# Side-chain changes in a minibinder against a Comamonas phage tail assembly protein

A lone phenylalanine was the only aromatic residue at the site on the target, a phage tail assembly protein from Comamonas. Leucines and valines made up much of the rest, among polar and charged residues.

Target sequence, possibly a single domain: MRVQDSDTQDTTTQAIDSAQSAAAQDDKIRTVTLEEPITRPSGQKIEVITIRKPMGGALRRVTLSDLLSLNTDALQTVLPRVTEPVLVKPDFDLIDPVDLVKLGTELVSFFVPKKERS

Starting 69-residue minibinder: MDDALEILSEILKEFIRNKKEGRRPYSSPRDFLREARRRFRREGFSAKRFAKLEPPLAKLFRILRALLA

Modelled complex:
């Protein structure tokens, strides 16, 4: 029997890294899996978008009220500053409205204190 | 496509304005979602498509309540 491989070790390491990343990044990073993946004109397919906590000037020229109401112009102003892959203006013509709501919701989630318990 | 965001943004602006003016805030995510669903249906959006919005909208409503309390 010669199918014995050490792939198990690689899988375990990958699982640990994923768990640590998710736990460590909950305060600073959010991940959104798109309901409707988009394909850029280049052929690049985007299925997952990571959002970083907006810091410093990421919120310049945008009001909190506009973000909380998911104003489209506000989302298109801030999301490019905090997403990976970096969203650009044409991408917003391709993204499903459900996914824009998901992205906006995760963006505004950073404004709530880390954990609220009553 | 953009119509969904416009409908939602109006609902959220109304909620924010009402909170600032001390008027009828929704008492639960369920109440908020019921009204949002009603408005989306009146604008012709399918129940199946709106169901995909329910989880992020419930989360958004809780965020707004926490921030506007």
């Amino acid at each position: 029997m010669r199918v014995q491989d050490s792939d198990t070790q690689d899988t375990t390491t990958q699982a640990i890294d994923s768990a640590q990343s998710a736990a460590a990044q909950d305060d600073k990073i959010r991940t959104v899996t798109l309901e409707e993946p988009i394909t850029r004109p280049s052929g690049q397919k985007i299925e997952v978008i990571t959002i970083r906590k907006p810091m410093g000037g990421a919120l310049r020229r945008v009001t909190l009220s506009d973000l909380l109401s998911l104003n489209t112009d506000a989302l298109q102003t801030v999301l490019p500053r905090v997403t990976e892959p970096v969203l650009v203006k044409p991408d917003f013509d391709l993204i499903d409205p459900v996914d824009l709501v998901k992205l906006g919701t995760e963006l505004v989630s950073f404004f709530v204190p880390k954990k609220e318990r009553s | 496509m953009d119509d969904a965001l416009e409908i939602l943004s109006e609902i959220l602006k109304e909620f924010i304005r009402n909170k600032k003016e001390g008027r009828r805030p929704y008492s639960s995510p369920r109440d908020f979602l019921r009204e949002a669903r009603r408005r989306f249906r009146r604008e012709g959006f399918s129940a199946k498509r709106f169901a995909k919005l329910e989880p992020p909208l419930a989360k958004l409503f809780r965020i707004l309540r926490a921030l506007l309390a």

All structures and binding outcomes were predicted, and none was measured. The binder met the target through helices 1 and 3. Each candidate was made from the working design, the best binder up to that point.

## Candidate 1

The binder received valine in place of Met1 (no stable contact), histidine in place of Lys13 (grazing target Ser69) and phenylalanine in place of Leu64 (against target Leu68). Predicted binding was greatly reduced. Phe64 still met target Leu68, and the contacts did not explain the loss.

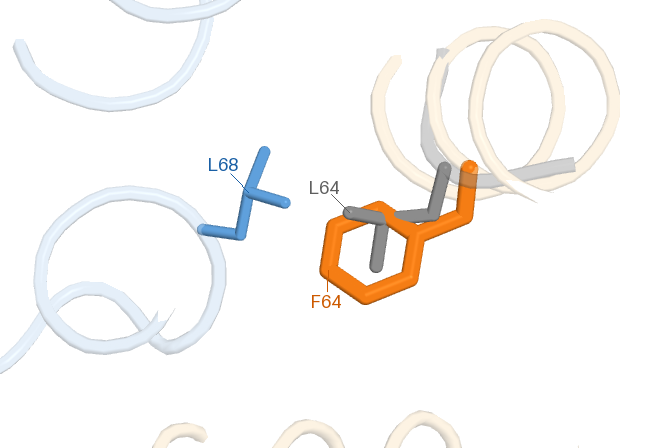
Phenylalanine (new, orange) in place of Leu64 (old, gray), with target Leu68 (blue). Dashes in these pictures mark polar contacts in a single prediction; only those that persist from model to model count as bonds in the text.

## Candidate 2

Methionine stood in place of Leu8, phenylalanine in place of Ile63 and glutamate in place of Leu67. Leu8 had touched target Leu70 and Val101; Ile63, target Val108, Ser109 and Val112; and Leu67, target Leu68, Phe111 and Val112. Computed binding went down sharply. Phe63 kept its partners, but Met8 and Glu67 made only marginal contact. A carboxylate probably suited this nonpolar patch poorly.

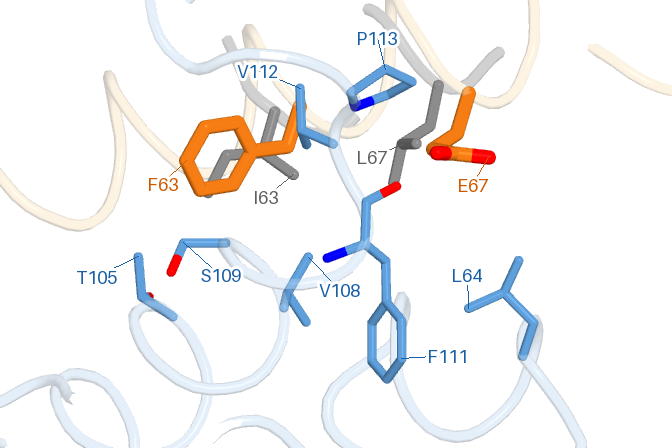
Phenylalanine in place of Ile63 and glutamate in place of Leu67, with target Val108, Phe111 and Val112.

## Candidate 3

Lysine in place of Leu5 and of Ser9 accompanied valine in place of Ile63. Leu5 had covered target Pro97 and Val101, and Ser9 had hydrogen-bonded to the target's Ser69 backbone. A large predicted loss followed. Lys5 reached the target's Phe92 backbone but left Val101, and Lys9 lacked serine's bond, probably a poor exchange.

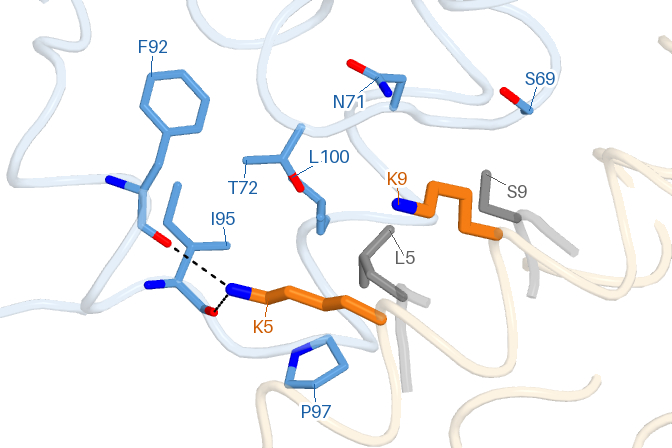
Lysine in place of Leu5 and of Ser9, with target Ser69, Phe92 and Pro97.

## Candidate 4

Tryptophan went in place of both Pro56 (on target Val101 and Lys102) and Leu60 (on target Leu70), with valine in place of Ile63. Predicted affinity decreased greatly. Trp60 packed widely and bonded to the target's Leu68 backbone, but helix 1 lost contacts with target Val101 and Leu70, perhaps displaced by the added bulk.

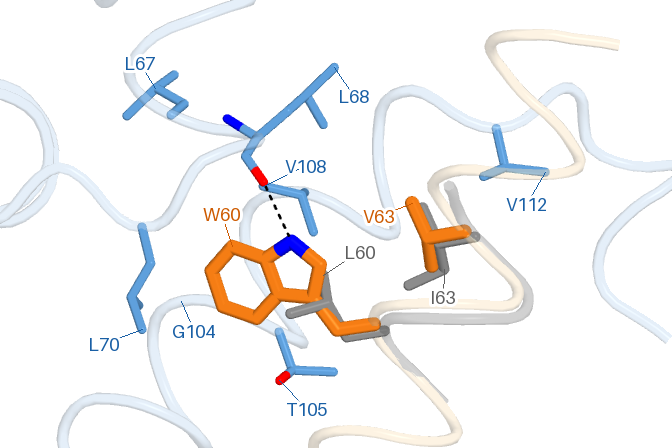
Tryptophan in place of Leu60 and valine in place of Ile63, with target Leu68, Leu70 and Val108.

## Candidate 5

This candidate had lysine in place of Arg49 (skimming target Asp96 to Val98), valine in place of Leu60 and glutamate in place of Leu67. It was expected to be a much weaker binder. Val60 met target Thr105 instead of Leu70, and Glu67 left target Phe111 and Val112, suggesting that lost hydrophobic packing was responsible.

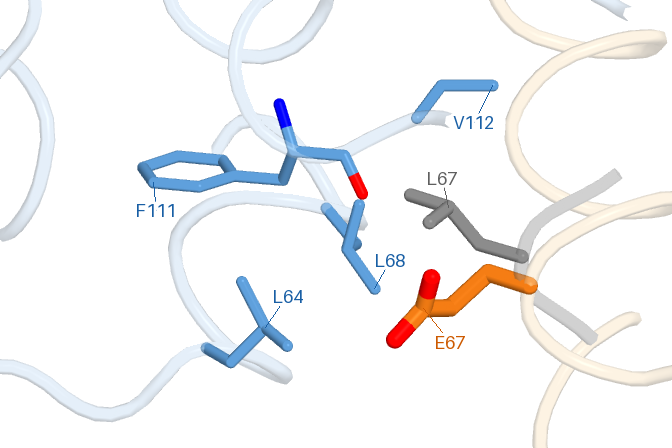
Glutamate in place of Leu67, with target Leu68, Phe111 and Val112.

## Candidate 6

The changes were alanine in place of Leu12 (on target Ser69 and Leu70), leucine in place of Lys52 (salt-bridged to target Glu36) and proline in place of Leu64. The predicted loss was large, and the binder could not be placed reliably. Proline may have disrupted helix 3.

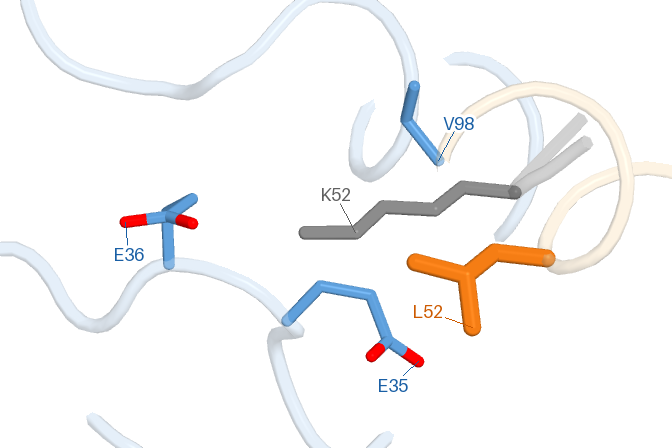
Leucine in place of Lys52, with target Glu35, Glu36 and Val98.

## Candidate 7

Helix 3 took phenylalanine in place of Leu53, arginine in place of Leu57 and histidine in place of Leu64. The first two leucines had shared target Val101. Computed binding went far down, leaving the binding geometry uncertain. Burying polar groups at positions 57 and 64 may have been costly.

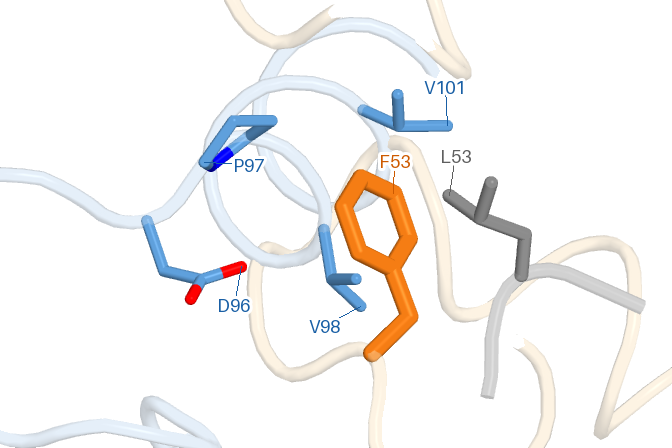
Phenylalanine in place of Leu53, overlaid on the earlier design's pose, with target Val98 and Val101.

## Candidate 8

Tyrosine in place of Leu60, threonine in place of Ile63 and phenylalanine in place of Leu64 altered the face covering target Leu68, Leu70 and Val112. Predicted binding was sharply reduced. Tyr60 bonded to the target's Leu68 backbone, but Thr63 missed target Val112, and binder Leu5, Leu8 and Leu53 left target Val101. The ring at 60 possibly acted as a wedge.

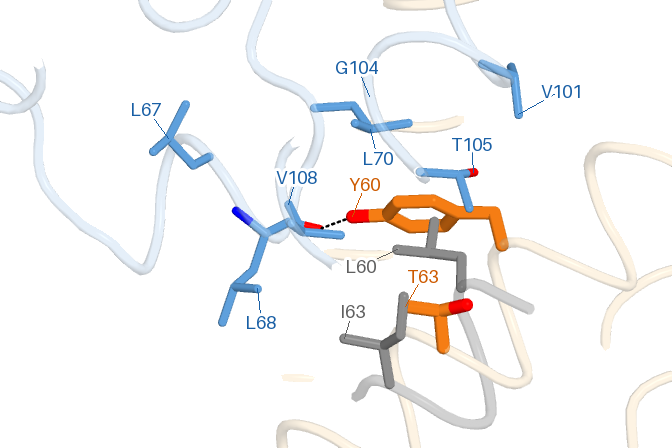
Tyrosine in place of Leu60 and threonine in place of Ile63, with target Leu68, Leu70 and Val108.

## Candidate 9

Phenylalanine went in place of Leu5 and of Leu60, and tyrosine in place of Leu12; the latter two leucines had shared target Leu70. Predicted affinity decreased steeply. Phe5 packed broadly and Tyr12 bonded to target Ser65, but binder Ser9 lost its hydrogen bond. The rings may have prevented a close fit.

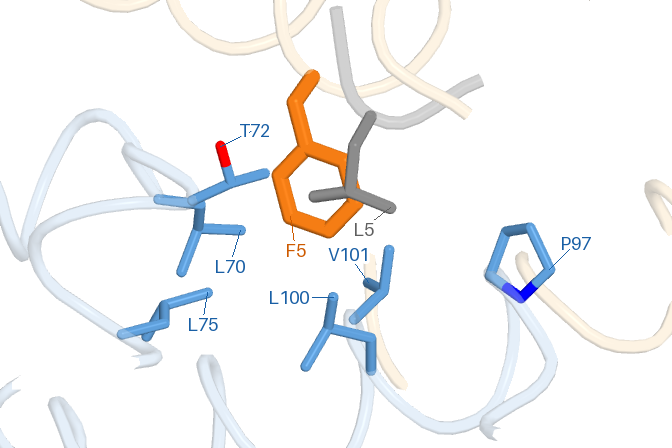
Phenylalanine in place of Leu5, with target Leu70, Leu75 and Val101.

## Candidate 10

The binder took arginine in place of Lys52 (paired with target Glu36), aspartate in place of Pro56 (on target Val101 and Lys102) and valine in place of Leu67. Predicted binding improved, and all three changes entered the working design. Arg52 bridged target Glu35 and Asp96 and lay against Val98. Asp56 paired with target Lys102 despite the nearby Glu35, while Val67 kept leucine's partners. Better charge matching was a plausible cause, although no change was tested alone.

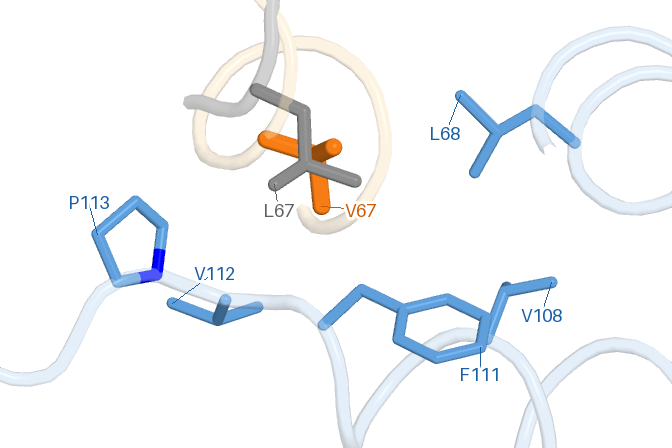
Valine in place of Leu67, with target Leu68, Phe111 and Val112.

## Candidate 11

Valine in place of Ile16 (on target Leu68 and Ser69) joined glutamate in place of Lys59 (paired with target Glu106) and glutamine in place of Leu60. The result was a large predicted loss. Gln60 formed hydrogen bonds, but these apparently could not offset losing the salt bridge and helix 1's packing against target Val101.

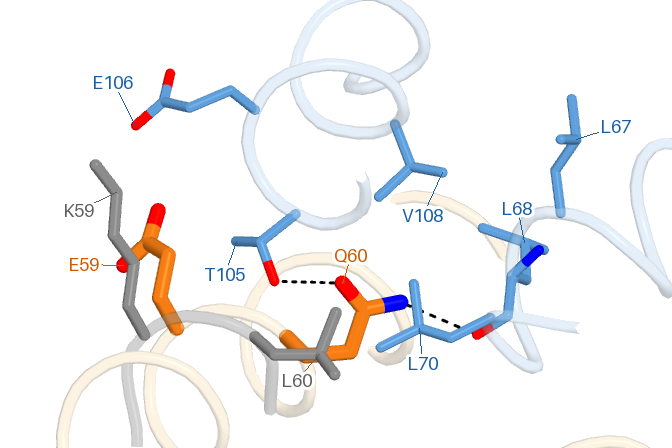
Glutamine in place of Leu60 and glutamate in place of Lys59, with target Leu68, Thr105 and Glu106.

## Candidate 12

This candidate carried glutamate in place of Lys20 (hydrogen-bonded to target Ser65), asparagine in place of Leu53 (on target Val98) and valine in place of Leu60. Computed binding went down. Asn53 bonded to the target's Val98 backbone, but Glu20 lost target Ser65 and Val60 again missed target Leu70, which probably mattered more.

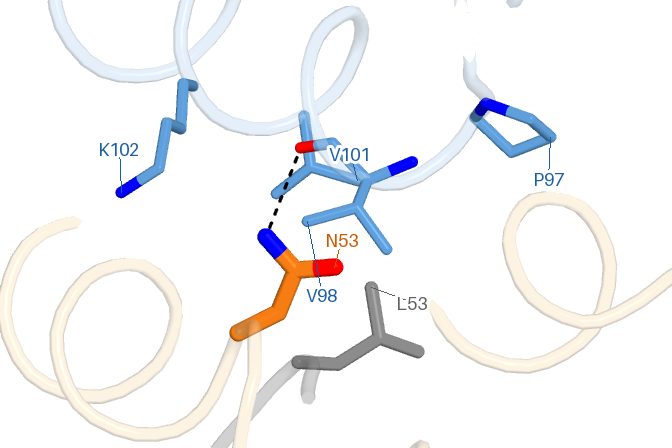
Asparagine in place of Leu53, with target Val98 and Val101.

## Candidate 13

Asparagine stood in place of Asp2 (grazing target Pro97), histidine in place of Ser9 and glutamine in place of Lys13 (both beside target Ser69). Predicted binding was essentially unchanged, and the working design stayed. His9 preserved the backbone bond, while its added contacts with target Ser69 and Asn71 brought no evident benefit.

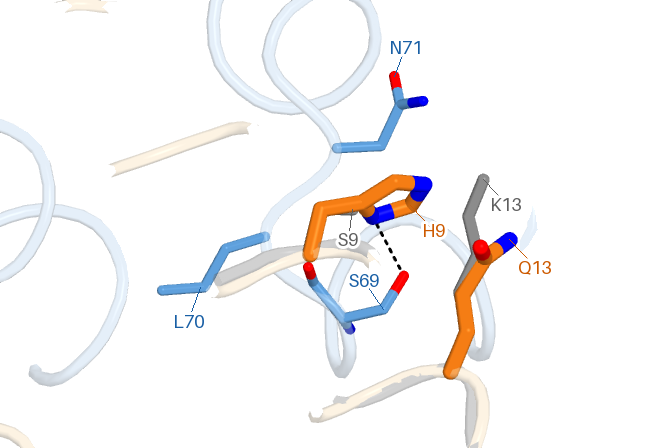
Histidine in place of Ser9 and glutamine in place of Lys13, with target Ser69 and Asn71.

## Candidate 14

The changes were isoleucine in place of Leu8 (on target Val101), tryptophan in place of Ile16 and leucine in place of Val67 (both on target Leu68). A much weaker binder was expected. Trp16 bonded to the target's Leu68 backbone, but binder Leu5 lost most of its packing. Leucine had fitted position 67 before, making tryptophan's bulk a likelier cause.

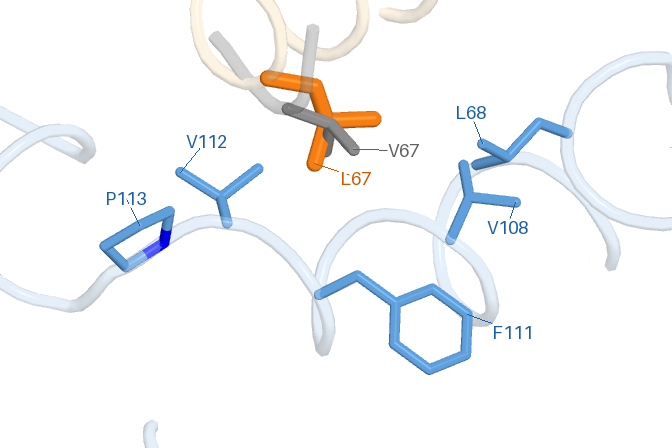
Leucine in place of Val67, with target Leu68, Phe111 and Val112.

## Candidate 15

Methionine in place of Leu5 (on target Thr72, Pro97, Leu100 and Val101) came with valine in place of Ile16 and asparagine in place of Arg24 (no stable contact). Predicted affinity increased, and all three were carried forward. Met5 kept leucine's partners and added target Leu70, Val16 retained target Leu68, and Asn24 stayed off the interface. Flexible methionine may have fitted its nonpolar surroundings better, though its contribution was not isolated.

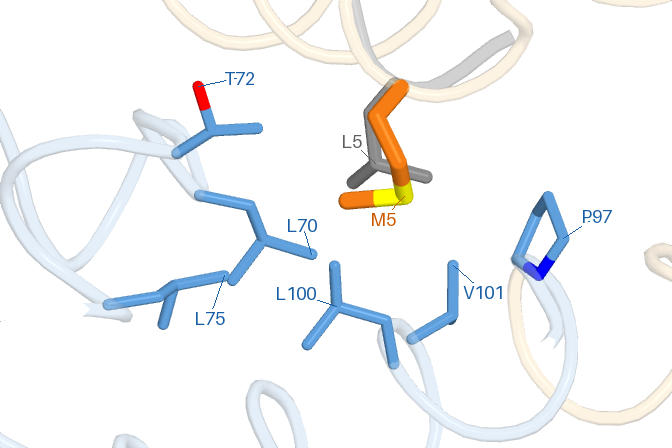
Methionine in place of Leu5, with target Leu70, Thr72, Pro97 and Val101.

## Candidate 16

Helix 1 received leucine in place of Ala4 (on target Pro97), valine in place of Leu8 (now just brushing target Leu70 and Val101) and arginine in place of Lys13. Computed binding stayed about level, and none was kept. Val8 met target Val101 while binder Met5 shed contacts, possibly an even trade.

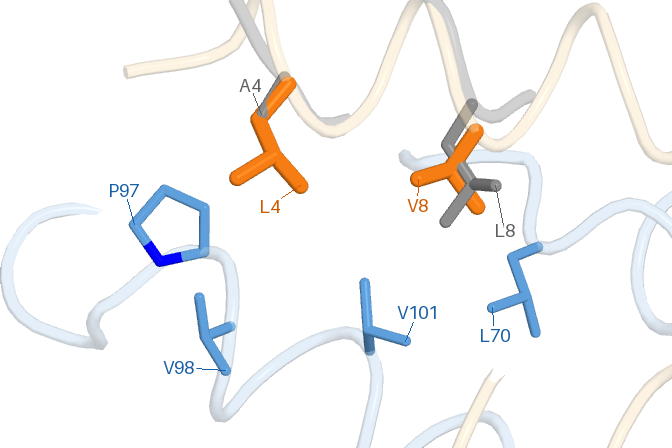
Leucine in place of Ala4 and valine in place of Leu8, with target Pro97 and Val101.

## Candidate 17

Glutamine went in place of Lys20, and isoleucine in place of Leu53 and of Leu64, whose respective target partners were Ser65, Val98 and Leu68. Predicted affinity was about the same, so the working design stood. Gln20 lost the hydrogen bond, but both isoleucines preserved the packing, which apparently sufficed.

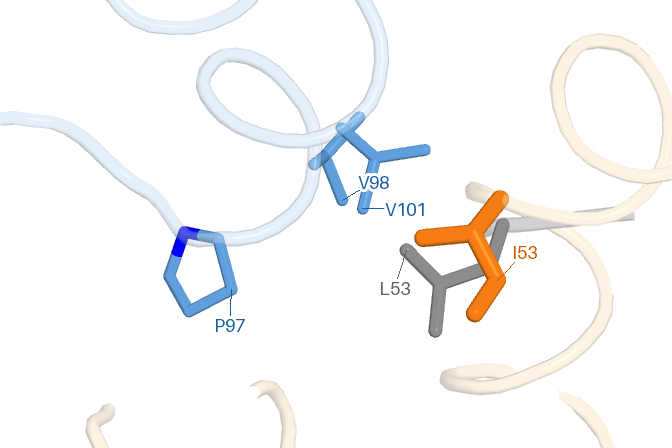
Isoleucine in place of Leu53, with target Pro97, Val98 and Val101.

## Candidate 18

Tyrosine in place of Lys20 and of Ala66 accompanied tryptophan in place of Val67; the latter two had shared target Val112. Predicted binding was greatly reduced. Tyr66 and Trp67 spread across the target around Val112, but binder Val16 and Leu68 lost target Leu68, and Tyr20 made no lasting contact. Bulky rings may again have unseated neighbouring residues.

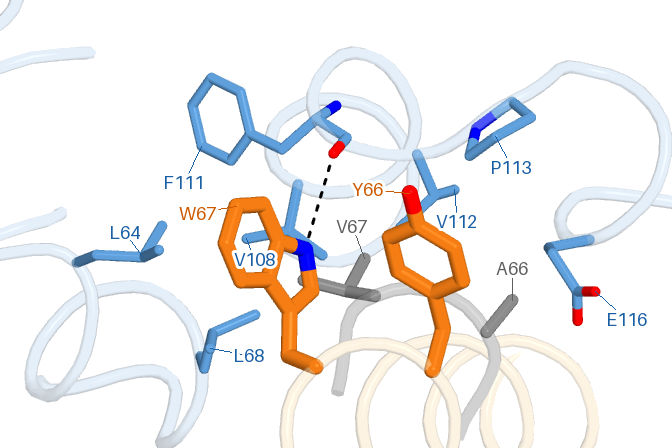
Tryptophan in place of Val67 and tyrosine in place of Ala66, with target Phe111, Val112 and Glu116.

## Candidate 19

The binder took valine in place of Leu8, lysine in place of Arg37 (helix 2, off the interface) and isoleucine in place of Leu53 (on target Val98). Computed binding went down. Val8 and Ile53 reached target Val101, while binder Met5 left target Leu70. Both interface changes had appeared in neutral candidates, and the contacts offered no clear explanation.

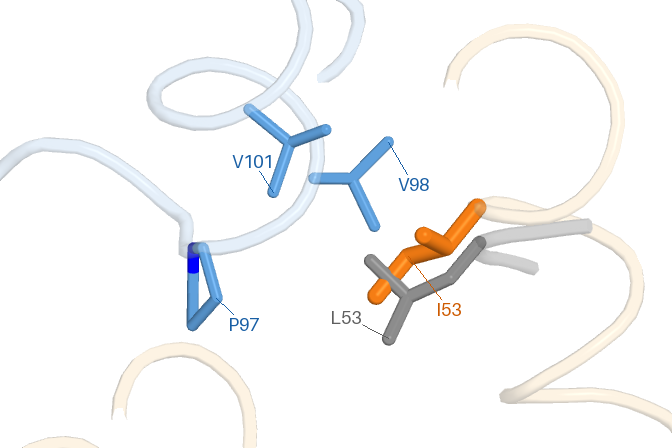
Isoleucine in place of Leu53, with target Pro97, Val98 and Val101.

## The final design and the target's preferences

Candidate 15 was the best overall and was expected to be a much stronger binder than the start. It carried Met5, Val16 and Asn24, together with Arg52, Asp56 and Val67 from candidate 10.

Final sequence: MDDAMEILSEILKEFVRNKKEGRNPYSSPRDFLREARRRFRREGFSAKRFARLEPDLAKLFRILRAVLA

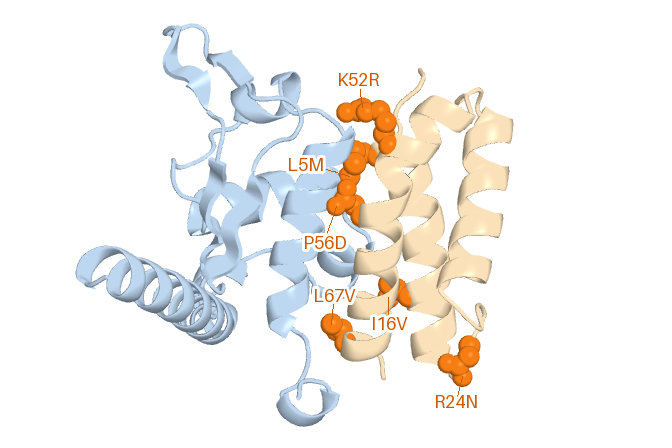
The final complex, with the target pale blue, the binder pale orange and side chains differing from the start as orange spheres.

The predictions favored aliphatic side chains of moderate size. On binder helix 1, these were Met5 between target Leu70 and Val101, Leu12 on target Leu70 and Val16 on target Leu68. On helix 3, they were Leu60 on target Leu70 and Thr105, Ile63 on target Val108, leucine or isoleucine at 64, and Val67 against target Leu68, Phe111 and Val112.

Around this core, they favored complementary charges: binder Arg52 with target Glu36 and Asp96, Asp56 with target Lys102, and Lys59 with target Glu106. Serine or histidine at binder position 9 supplied a hydrogen bond to the target's Ser69 backbone.

They disfavored candidates that put aromatic rings or charges into the nonpolar core, and every candidate that replaced Leu60, even when the new side chain made more contacts. Because changes always came in groups, these preferences for individual positions remained inferences.